# Designing an antibody Fv against an arthropod collagen alpha-1(XI) chain-like protein

Target, collagen alpha-1(XI) chain-like (possibly a single domain): MPYDAVYVYCNMSSGGETCVFPDIHSSQMPNIPWRKEGDKTDWYSNLRGGFKITYETVGPVQMNFLRLLSQNGYQNFTYTCINSAAWFNAKSNSYDMAVKFMGENSIQFSSEQGSPKVDVLVDGCKTRKSKSETVFEIRTNKLDSLPLTDFYPIDYGLPHQAFGFEVGPVCFK

Starting heavy (HC) and light (LC) chains, each numbered sequentially: VH: EVKLLESGPGLVAPSESLSITCTISGFSAEYFRVSWIRQPPGKGLEWLGVIMASGLAGFNSLFKSRLSITRDNSKSQVFLEMDSLQTDDTAMYYCAKDIIGLGMEYWGQGTSVTVSS VL: EIVMTQSPKFMSTSIGDRVNITCKATQNIYGYVTWYQQKPGQSPQALIFLASLRDTGVPARFTGSGSGTDFTLTINNVKSEDLADYFCLQLNQYPLTFGSGTKLEIK

A model of the two together, with the target as the first chain:
């Protein structure tokens, strides 16, 4: 990871929540002009150079205790973009290029009707024309669907396109 | 409209601590990265560290444990603290909205800090 | 740490000229370079990101090129308002590091 050599200081704000951060090596990636294999999209972890988002500092037993002690959970995900839509595609006036997310227990989050809800707090990537960011929040009472472990980008592969990301902590209350 | 504004003490005695506040409008510090950069008089720019959207802070190893970066989302503020200042810490200090892999896109106007007895 | 060696340190030029400013990295940084302009008394402003992509509102006379370790900012048809210091920034790894800067003067 290009950002592994920095001293990281954790400063957790209080607010009645318990938060678990993703492992730093899996929590972010700068904008890269990702390529499609055979003109098809894939889950980020299956892209050349991609990886799953992991939470090894807590482990599965401790994570499950946090879920059992809580009623609600949420996690933010930031998609950074260069000429790449993340959610709404303003040119087609549709969600045809909306990113999907993978949570625990193979539960997915998407723009499709019937999918678990995805809140879009800021959608700067919708114009597909410049550098920007789209900020997602997954908020749910189905706590075994969190944390997020992967995502499925759609709008990439052209020479002038790029995307990156940053994964926020999963927080239980 | 995105704005960042630094506010600091101006003058600091050697060996004392520095505290600078970055007040933000036009975006939420909760959702975006903020970096701190300084520029000694007549010299180049030095990246000090970053607070990520998650709230985790990363620091330039040249400054090691002298730095602390925190934020208060309710006030839309980010704070830089630096310990054990010496005269070579005299600089203009900036906060900036940061995009990973792309750098600082919106800068504050800077606040001048002089370390002198 | 990645060192960015920027040249020239100073450049004096005439309006209408073409100016090249270079940055050389001590290791491969692919295309993770942003170029900044800092006018006297002002904060830096981004010109070019990812080595070659102009930021919003930047005139077309500013272009960026290069990959790997060698990067160039080109200013075509220099104008009086281009009087500034120019810096490159590598974003391949932490700590983020700037070039030493180029002071551009207009004759």

All structures and outcomes here are computed rather than measured, with each effect inferred by comparing predicted interfaces.

## HC R33Y and G58R

Problem: With the starting design as the baseline, what do HC R33Y in CDR-H1 and HC G58R in CDR-H2 do?

Solution: They give a far poorer predicted binder, with no reliable placement. HC R33 forms a salt bridge with target E166 and a hydrogen bond with target Q28, while HC G58 has no steady contact. Tyrosine cannot preserve the charge pair, a plausible cost, though the new arginine may also interfere.

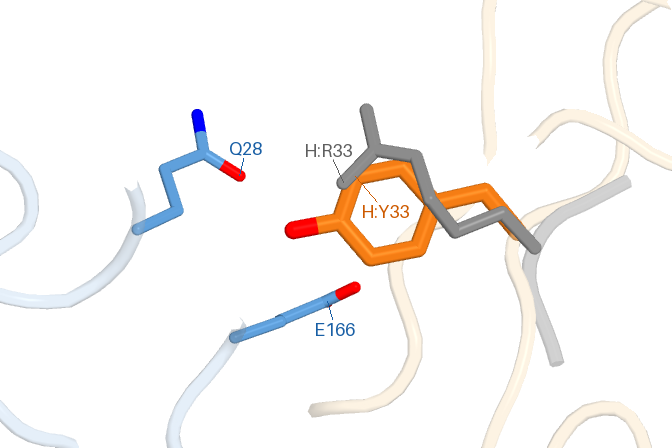
HC R33Y overlaid on the baseline pose near target Q28 and E166, with the old side chain gray, the new one orange and the target blue. These views use one predicted model apiece and draw its polar contacts as dashes; some don't hold up in repeat predictions, and the text doesn't count them.

## HC L102Y and LC Y94I

Problem: How do HC L102Y in CDR-H3 and LC Y94I in CDR-L3 fare?

Solution: The mutant comes out far behind in the prediction. HC L102 rests against target N31, I82 and K131, and LC Y94 against target Y3. The new contacts are uncertain, but a rigid ring may fit poorly in the leucine's place.

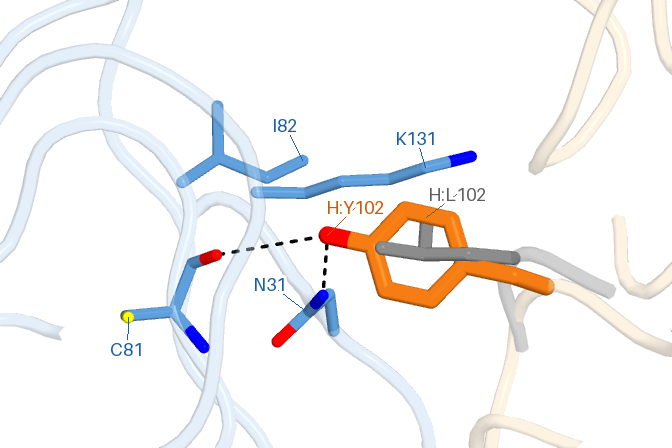
HC L102Y beside target N31, I82 and K131.

## HC S28P and L102V

Problem: What about HC L102V, paired with HC S28P in CDR-H1?

Solution: This is expected to be a much weaker binder, and its position is unresolved. Valine may fall short of target N31, I82 and K131, which leucine reaches. HC S28 has no stable contact, but proline could distort its loop.

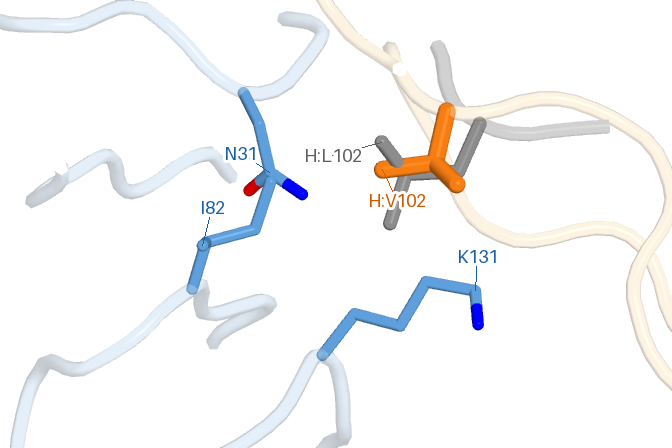
HC L102V beside target N31, I82 and K131.

## HC F32Y, HC D98A and LC Y32E

Problem: What follows from HC F32Y in CDR-H1, HC D98A in CDR-H3 and LC Y32E in CDR-L1?

Solution: The set is predicted to be strongly deleterious, leaving no dependable pose. HC F32 lies against target V122, E133 and V135, HC D98 grazes target E133, and LC Y32 covers target P30. An added hydroxyl may crowd the first patch, and glutamate seems a poor partner for proline's nonpolar ring.

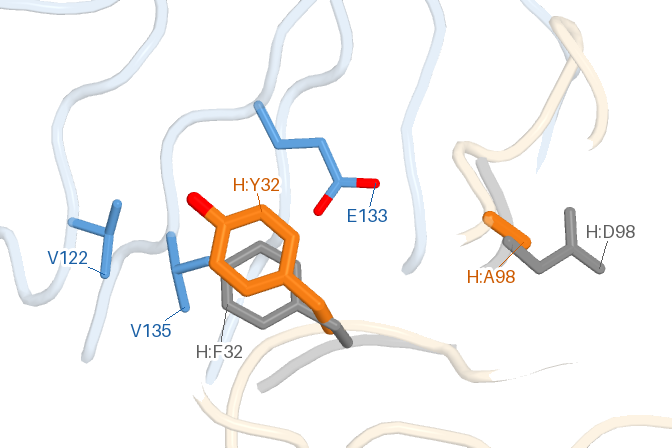
HC F32Y and D98A with target V122, E133 and V135.

## HC G55A, HC E105T and LC D55Y

Problem: How does the design respond to HC G55A in CDR-H2, HC E105T in CDR-H3 and LC D55Y in CDR-L2?

Solution: It becomes a much poorer predicted binder that cannot be placed with confidence. HC G55 has no regular partner. Threonine removes a negative charge near target E133, but tyrosine sacrifices the salt bridge from LC D55 to target K131. That loss may outweigh any relief from repulsion.

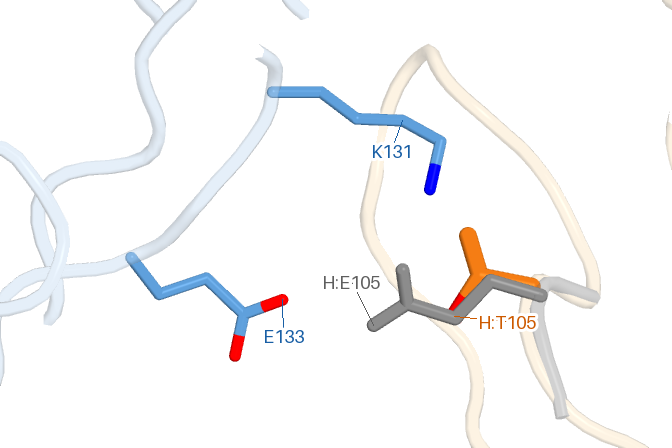
HC E105T overlaid on the baseline pose near target K131 and E133.

## HC Y31R and LC F49W

Problem: Do HC Y31R in CDR-H1 and the framework substitution LC F49W help or hurt?

Solution: The pair falls far behind in the prediction, with no clear binding arrangement. HC Y31 meets target L121 and V135, a hydrophobic patch probably ill suited to arginine. LC F49 sits against target I82 and K131, where tryptophan may be too bulky.

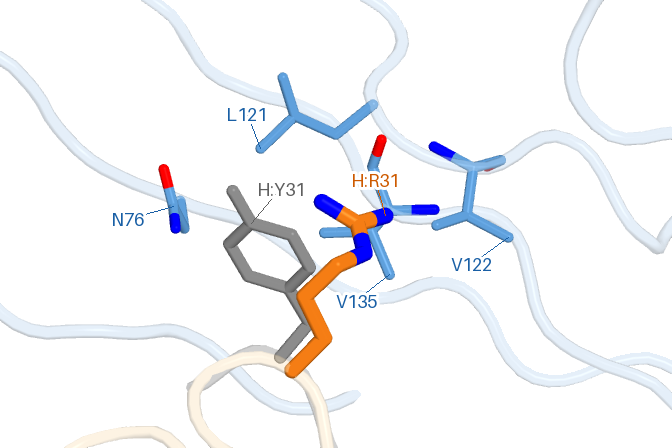
HC Y31R overlaid on the baseline pose near target L121, V122 and V135.

## HC I100Y, LC Y32F and LC L53Y

Problem: What is the effect of HC I100Y in CDR-H3, LC Y32F in CDR-L1 and LC L53Y in CDR-L2?

Solution: The mutant is a better predicted binder and becomes the baseline. HC Y100 keeps isoleucine's contacts with target Q28, M29 and P30 and also reaches E166. LC F32 still covers target P30 without the hydroxyl. LC Y53 retains target I82, adds H160 and hydrogen-bonds to the P159 backbone. The longer reach of the tyrosines may explain the gain, though no substitution is tested alone.

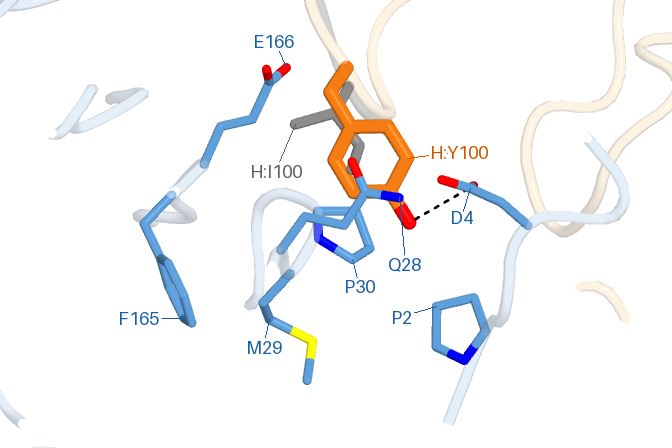
HC I100Y among target Q28, M29, P30 and E166.

## HC I99A and LC Y94M

Problem: Where do HC I99A in CDR-H3 and LC Y94M in CDR-L3 leave the design?

Solution: It comes out far behind in the prediction, without a trustworthy pose. HC I99 contacts target T80, K131 and E133, a span alanine probably cannot cover. In this baseline LC Y94 lies against target D4 and V6, where flexible methionine may not replace a flat ring.

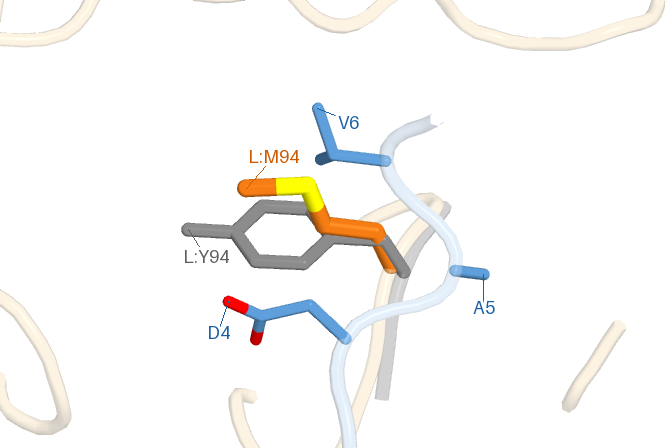
LC Y94M overlaid on the baseline pose near target D4, A5 and V6.

## HC Y100H and LC F32V

Problem: What happens with HC Y100H in CDR-H3 and LC F32V in CDR-L1?

Solution: A much weaker binder is expected, and its contacts are unclear. Both baseline rings touch target P30, and HC Y100 also spans target Q28, M29 and E166. Smaller side chains may leave this surface poorly covered.

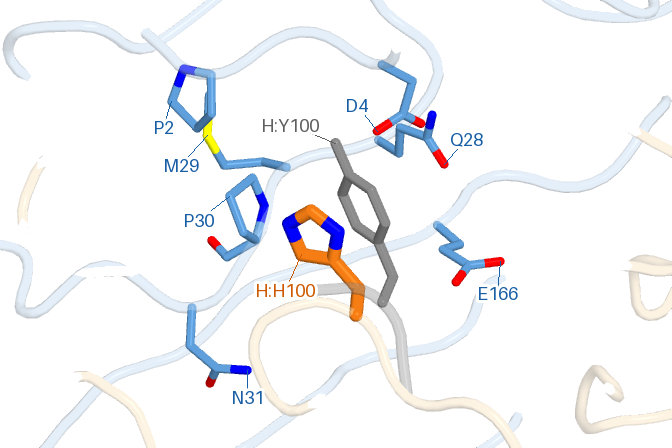
HC Y100H overlaid on the baseline pose near target Q28, M29, P30 and E166.

## HC M52V, LC Y30R and LC T56N

Problem: How do HC M52V in CDR-H2, LC Y30R in CDR-L1 and LC T56N in CDR-L2 perform?

Solution: Together they are predicted to be highly deleterious, and no settled pose emerges. HC M52 only brushes target V6, and LC Y30 has no steady partner. LC T56 hydrogen-bonds to target S130, a link that asparagine's different geometry might break.

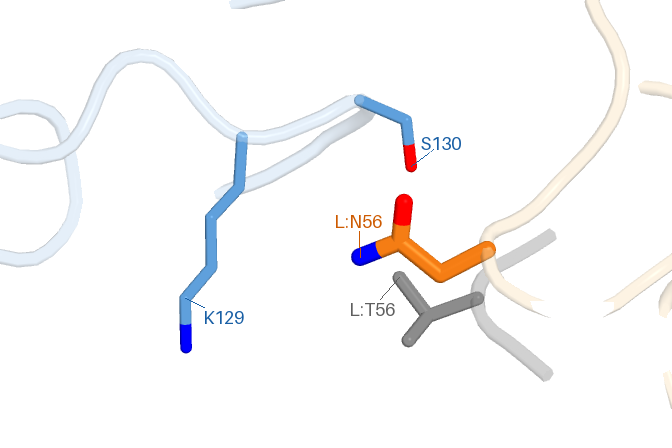
LC T56N beside target K129 and S130.

## HC R33Y, LC F32I and LC Y53V

Problem: What if HC R33Y accompanies LC F32I in CDR-L1 and LC Y53V in CDR-L2?

Solution: The result is a far poorer predicted binder of uncertain orientation. It gives up the HC R33 salt bridge to target E166, the LC F32 ring on target P30, and the LC Y53 side chain that reaches target I82, P159 and H160. Any of these losses could matter.

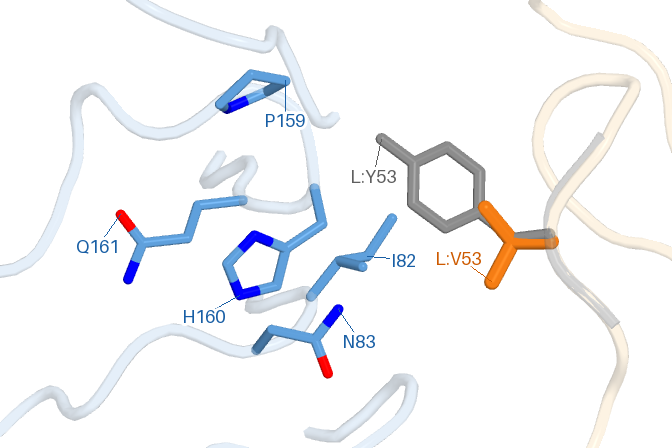
LC Y53V overlaid on the baseline pose near target I82, P159 and H160.

## LC T56H and Y94L

Problem: What comes of LC T56H in CDR-L2 with LC Y94L in CDR-L3?

Solution: The mutant trails far behind in the prediction and has no reliable placement. Histidine may be unable to reproduce threonine's hydrogen bond to target S130, and leucine may cover target D4 and V6 less well than tyrosine.

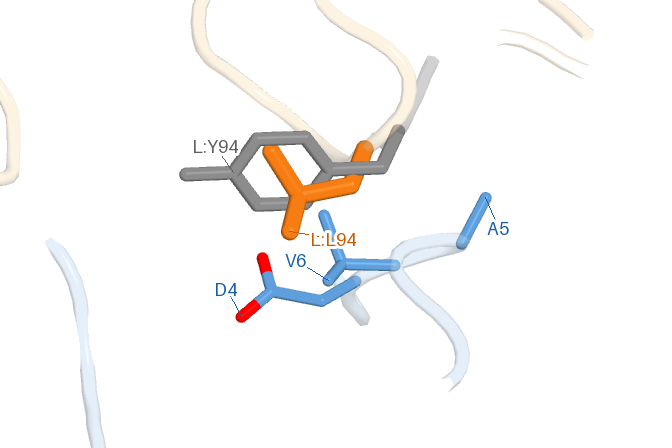
LC Y94L overlaid on the baseline pose near target D4, A5 and V6.

## HC F32R, HC I99V and LC Y94F

Problem: How does a mutant with HC F32R in CDR-H1, HC I99V in CDR-H3 and LC Y94F in CDR-L3 compare?

Solution: It is a poorer predicted binder and adopts a different pose. HC R32 trades phenylalanine's packing against target V122 and E133 for salt bridges to E133 and E166. HC V99 loses target T80, K131 and E133 and merely grazes E166, while LC F94 leaves target D4 and V6 and just brushes Y3. The new charge pairs apparently do not repay the lost packing.

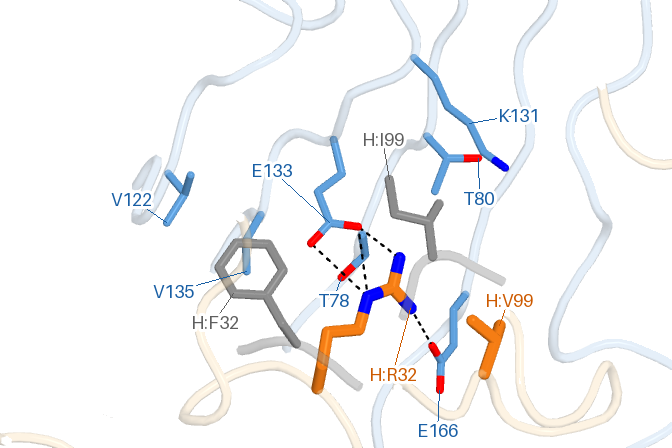
HC F32R and I99V with target T80, V122, K131, E133 and E166.

## HC M52L and G101S

Problem: What do HC M52L in CDR-H2 and HC G101S in CDR-H3 bring?

Solution: The pair is predicted to be beneficial and joins the baseline. Where glycine only skims target P30, HC S101 sits against it and hydrogen-bonds to the target N31 backbone. HC L52 loses methionine's faint touch on target V6. The small polar serine offers the likelier explanation, but its effect cannot be separated from the leucine's.

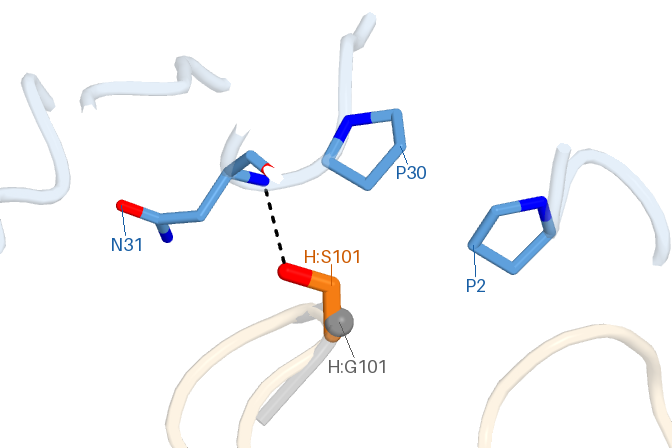
HC G101S beside target P2, P30 and N31.

## LC N92T and L96Y

Problem: What results from LC N92T and LC L96Y, both in CDR-L3?

Solution: The mutant comes out ahead in the prediction and is the new baseline. LC N92 lightly touches target M1 and P2, and threonine brushes only P2. Neither leucine nor tyrosine at LC 96 has a steady target partner, so the contacts do not explain the gain.

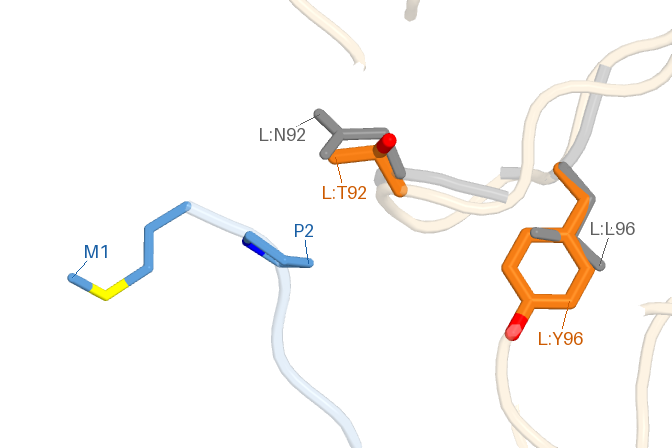
LC N92T and L96Y with target M1 and P2.

## HC Y100K and LC Q93Y

Problem: How do HC Y100K in CDR-H3 and LC Q93Y in CDR-L3 affect the design?

Solution: It is expected to be a much weaker binder, with no well-defined pose. In this baseline HC Y100 hydrogen-bonds to target Q28 and lies across Q28, M29, P30 and E166. Lysine could in principle pair with that glutamate but lacks the ring's broad face. LC Q93 has no stable contact, so its replacement's role is unclear.

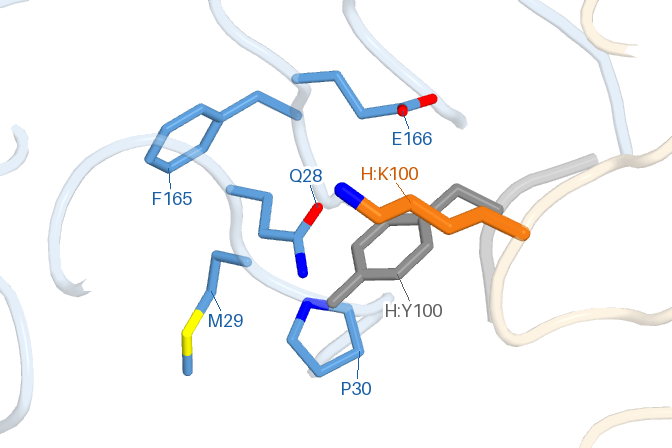
HC Y100K overlaid on the baseline pose near target Q28, M29, P30 and E166.

## The resulting design

The best design is a far better predicted binder than the start. It carries HC M52L, I100Y and G101S with LC Y32F, L53Y, N92T and L96Y.

Its sequences: VH: EVKLLESGPGLVAPSESLSITCTISGFSAEYFRVSWIRQPPGKGLEWLGVILASGLAGFNSLFKSRLSITRDNSKSQVFLEMDSLQTDDTAMYYCAKDIYSLGMEYWGQGTSVTVSS VL: EIVMTQSPKFMSTSIGDRVNITCKATQNIYGFVTWYQQKPGQSPQALIFLASYRDTGVPARFTGSGSGTDFTLTINNVKSEDLADYFCLQLTQYPYTFGSGTKLEIK

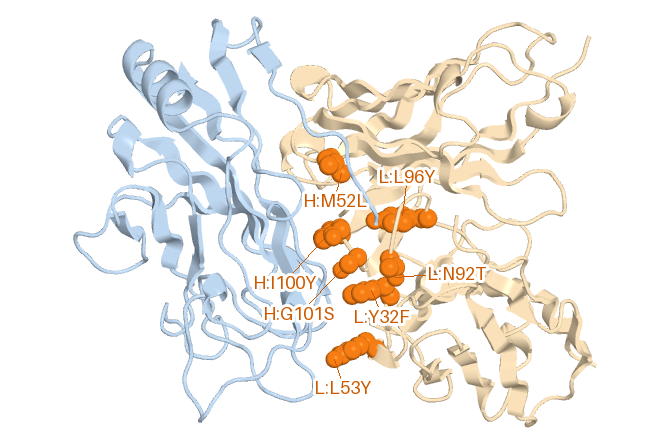
The whole final complex, with the target pale blue, the binder pale orange and side chains that differ from the start as orange spheres.

## What this target wants from a binder

Because substitutions come in groups, preferences at single positions are inferences. Around the target's Q28 to N31 loop, the predictions favor aromatic rings at HC Y100 and LC F32, with a small hydrogen-bonding side chain at HC S101.

Along the target's strands they favor broad packing: aromatic HC Y31 and F32 over target L121, V122 and V135, and aliphatic HC I99 and L102 with aromatic LC F49 and Y53 around target T80, I82 and K131.

The favored charge pairs are HC R33 with target E166, HC K97 with target E133, and LC D55 with target K131. LC T56 adds a hydrogen bond to target S130, and LC Y94 a ring against target D4.

The predictions disfavor combinations that remove existing salt bridges, shrink packing side chains or replace contacting rings with charges. Extra bulk is no general remedy either, since the mutants containing HC L102Y or LC F49W are much poorer predicted binders.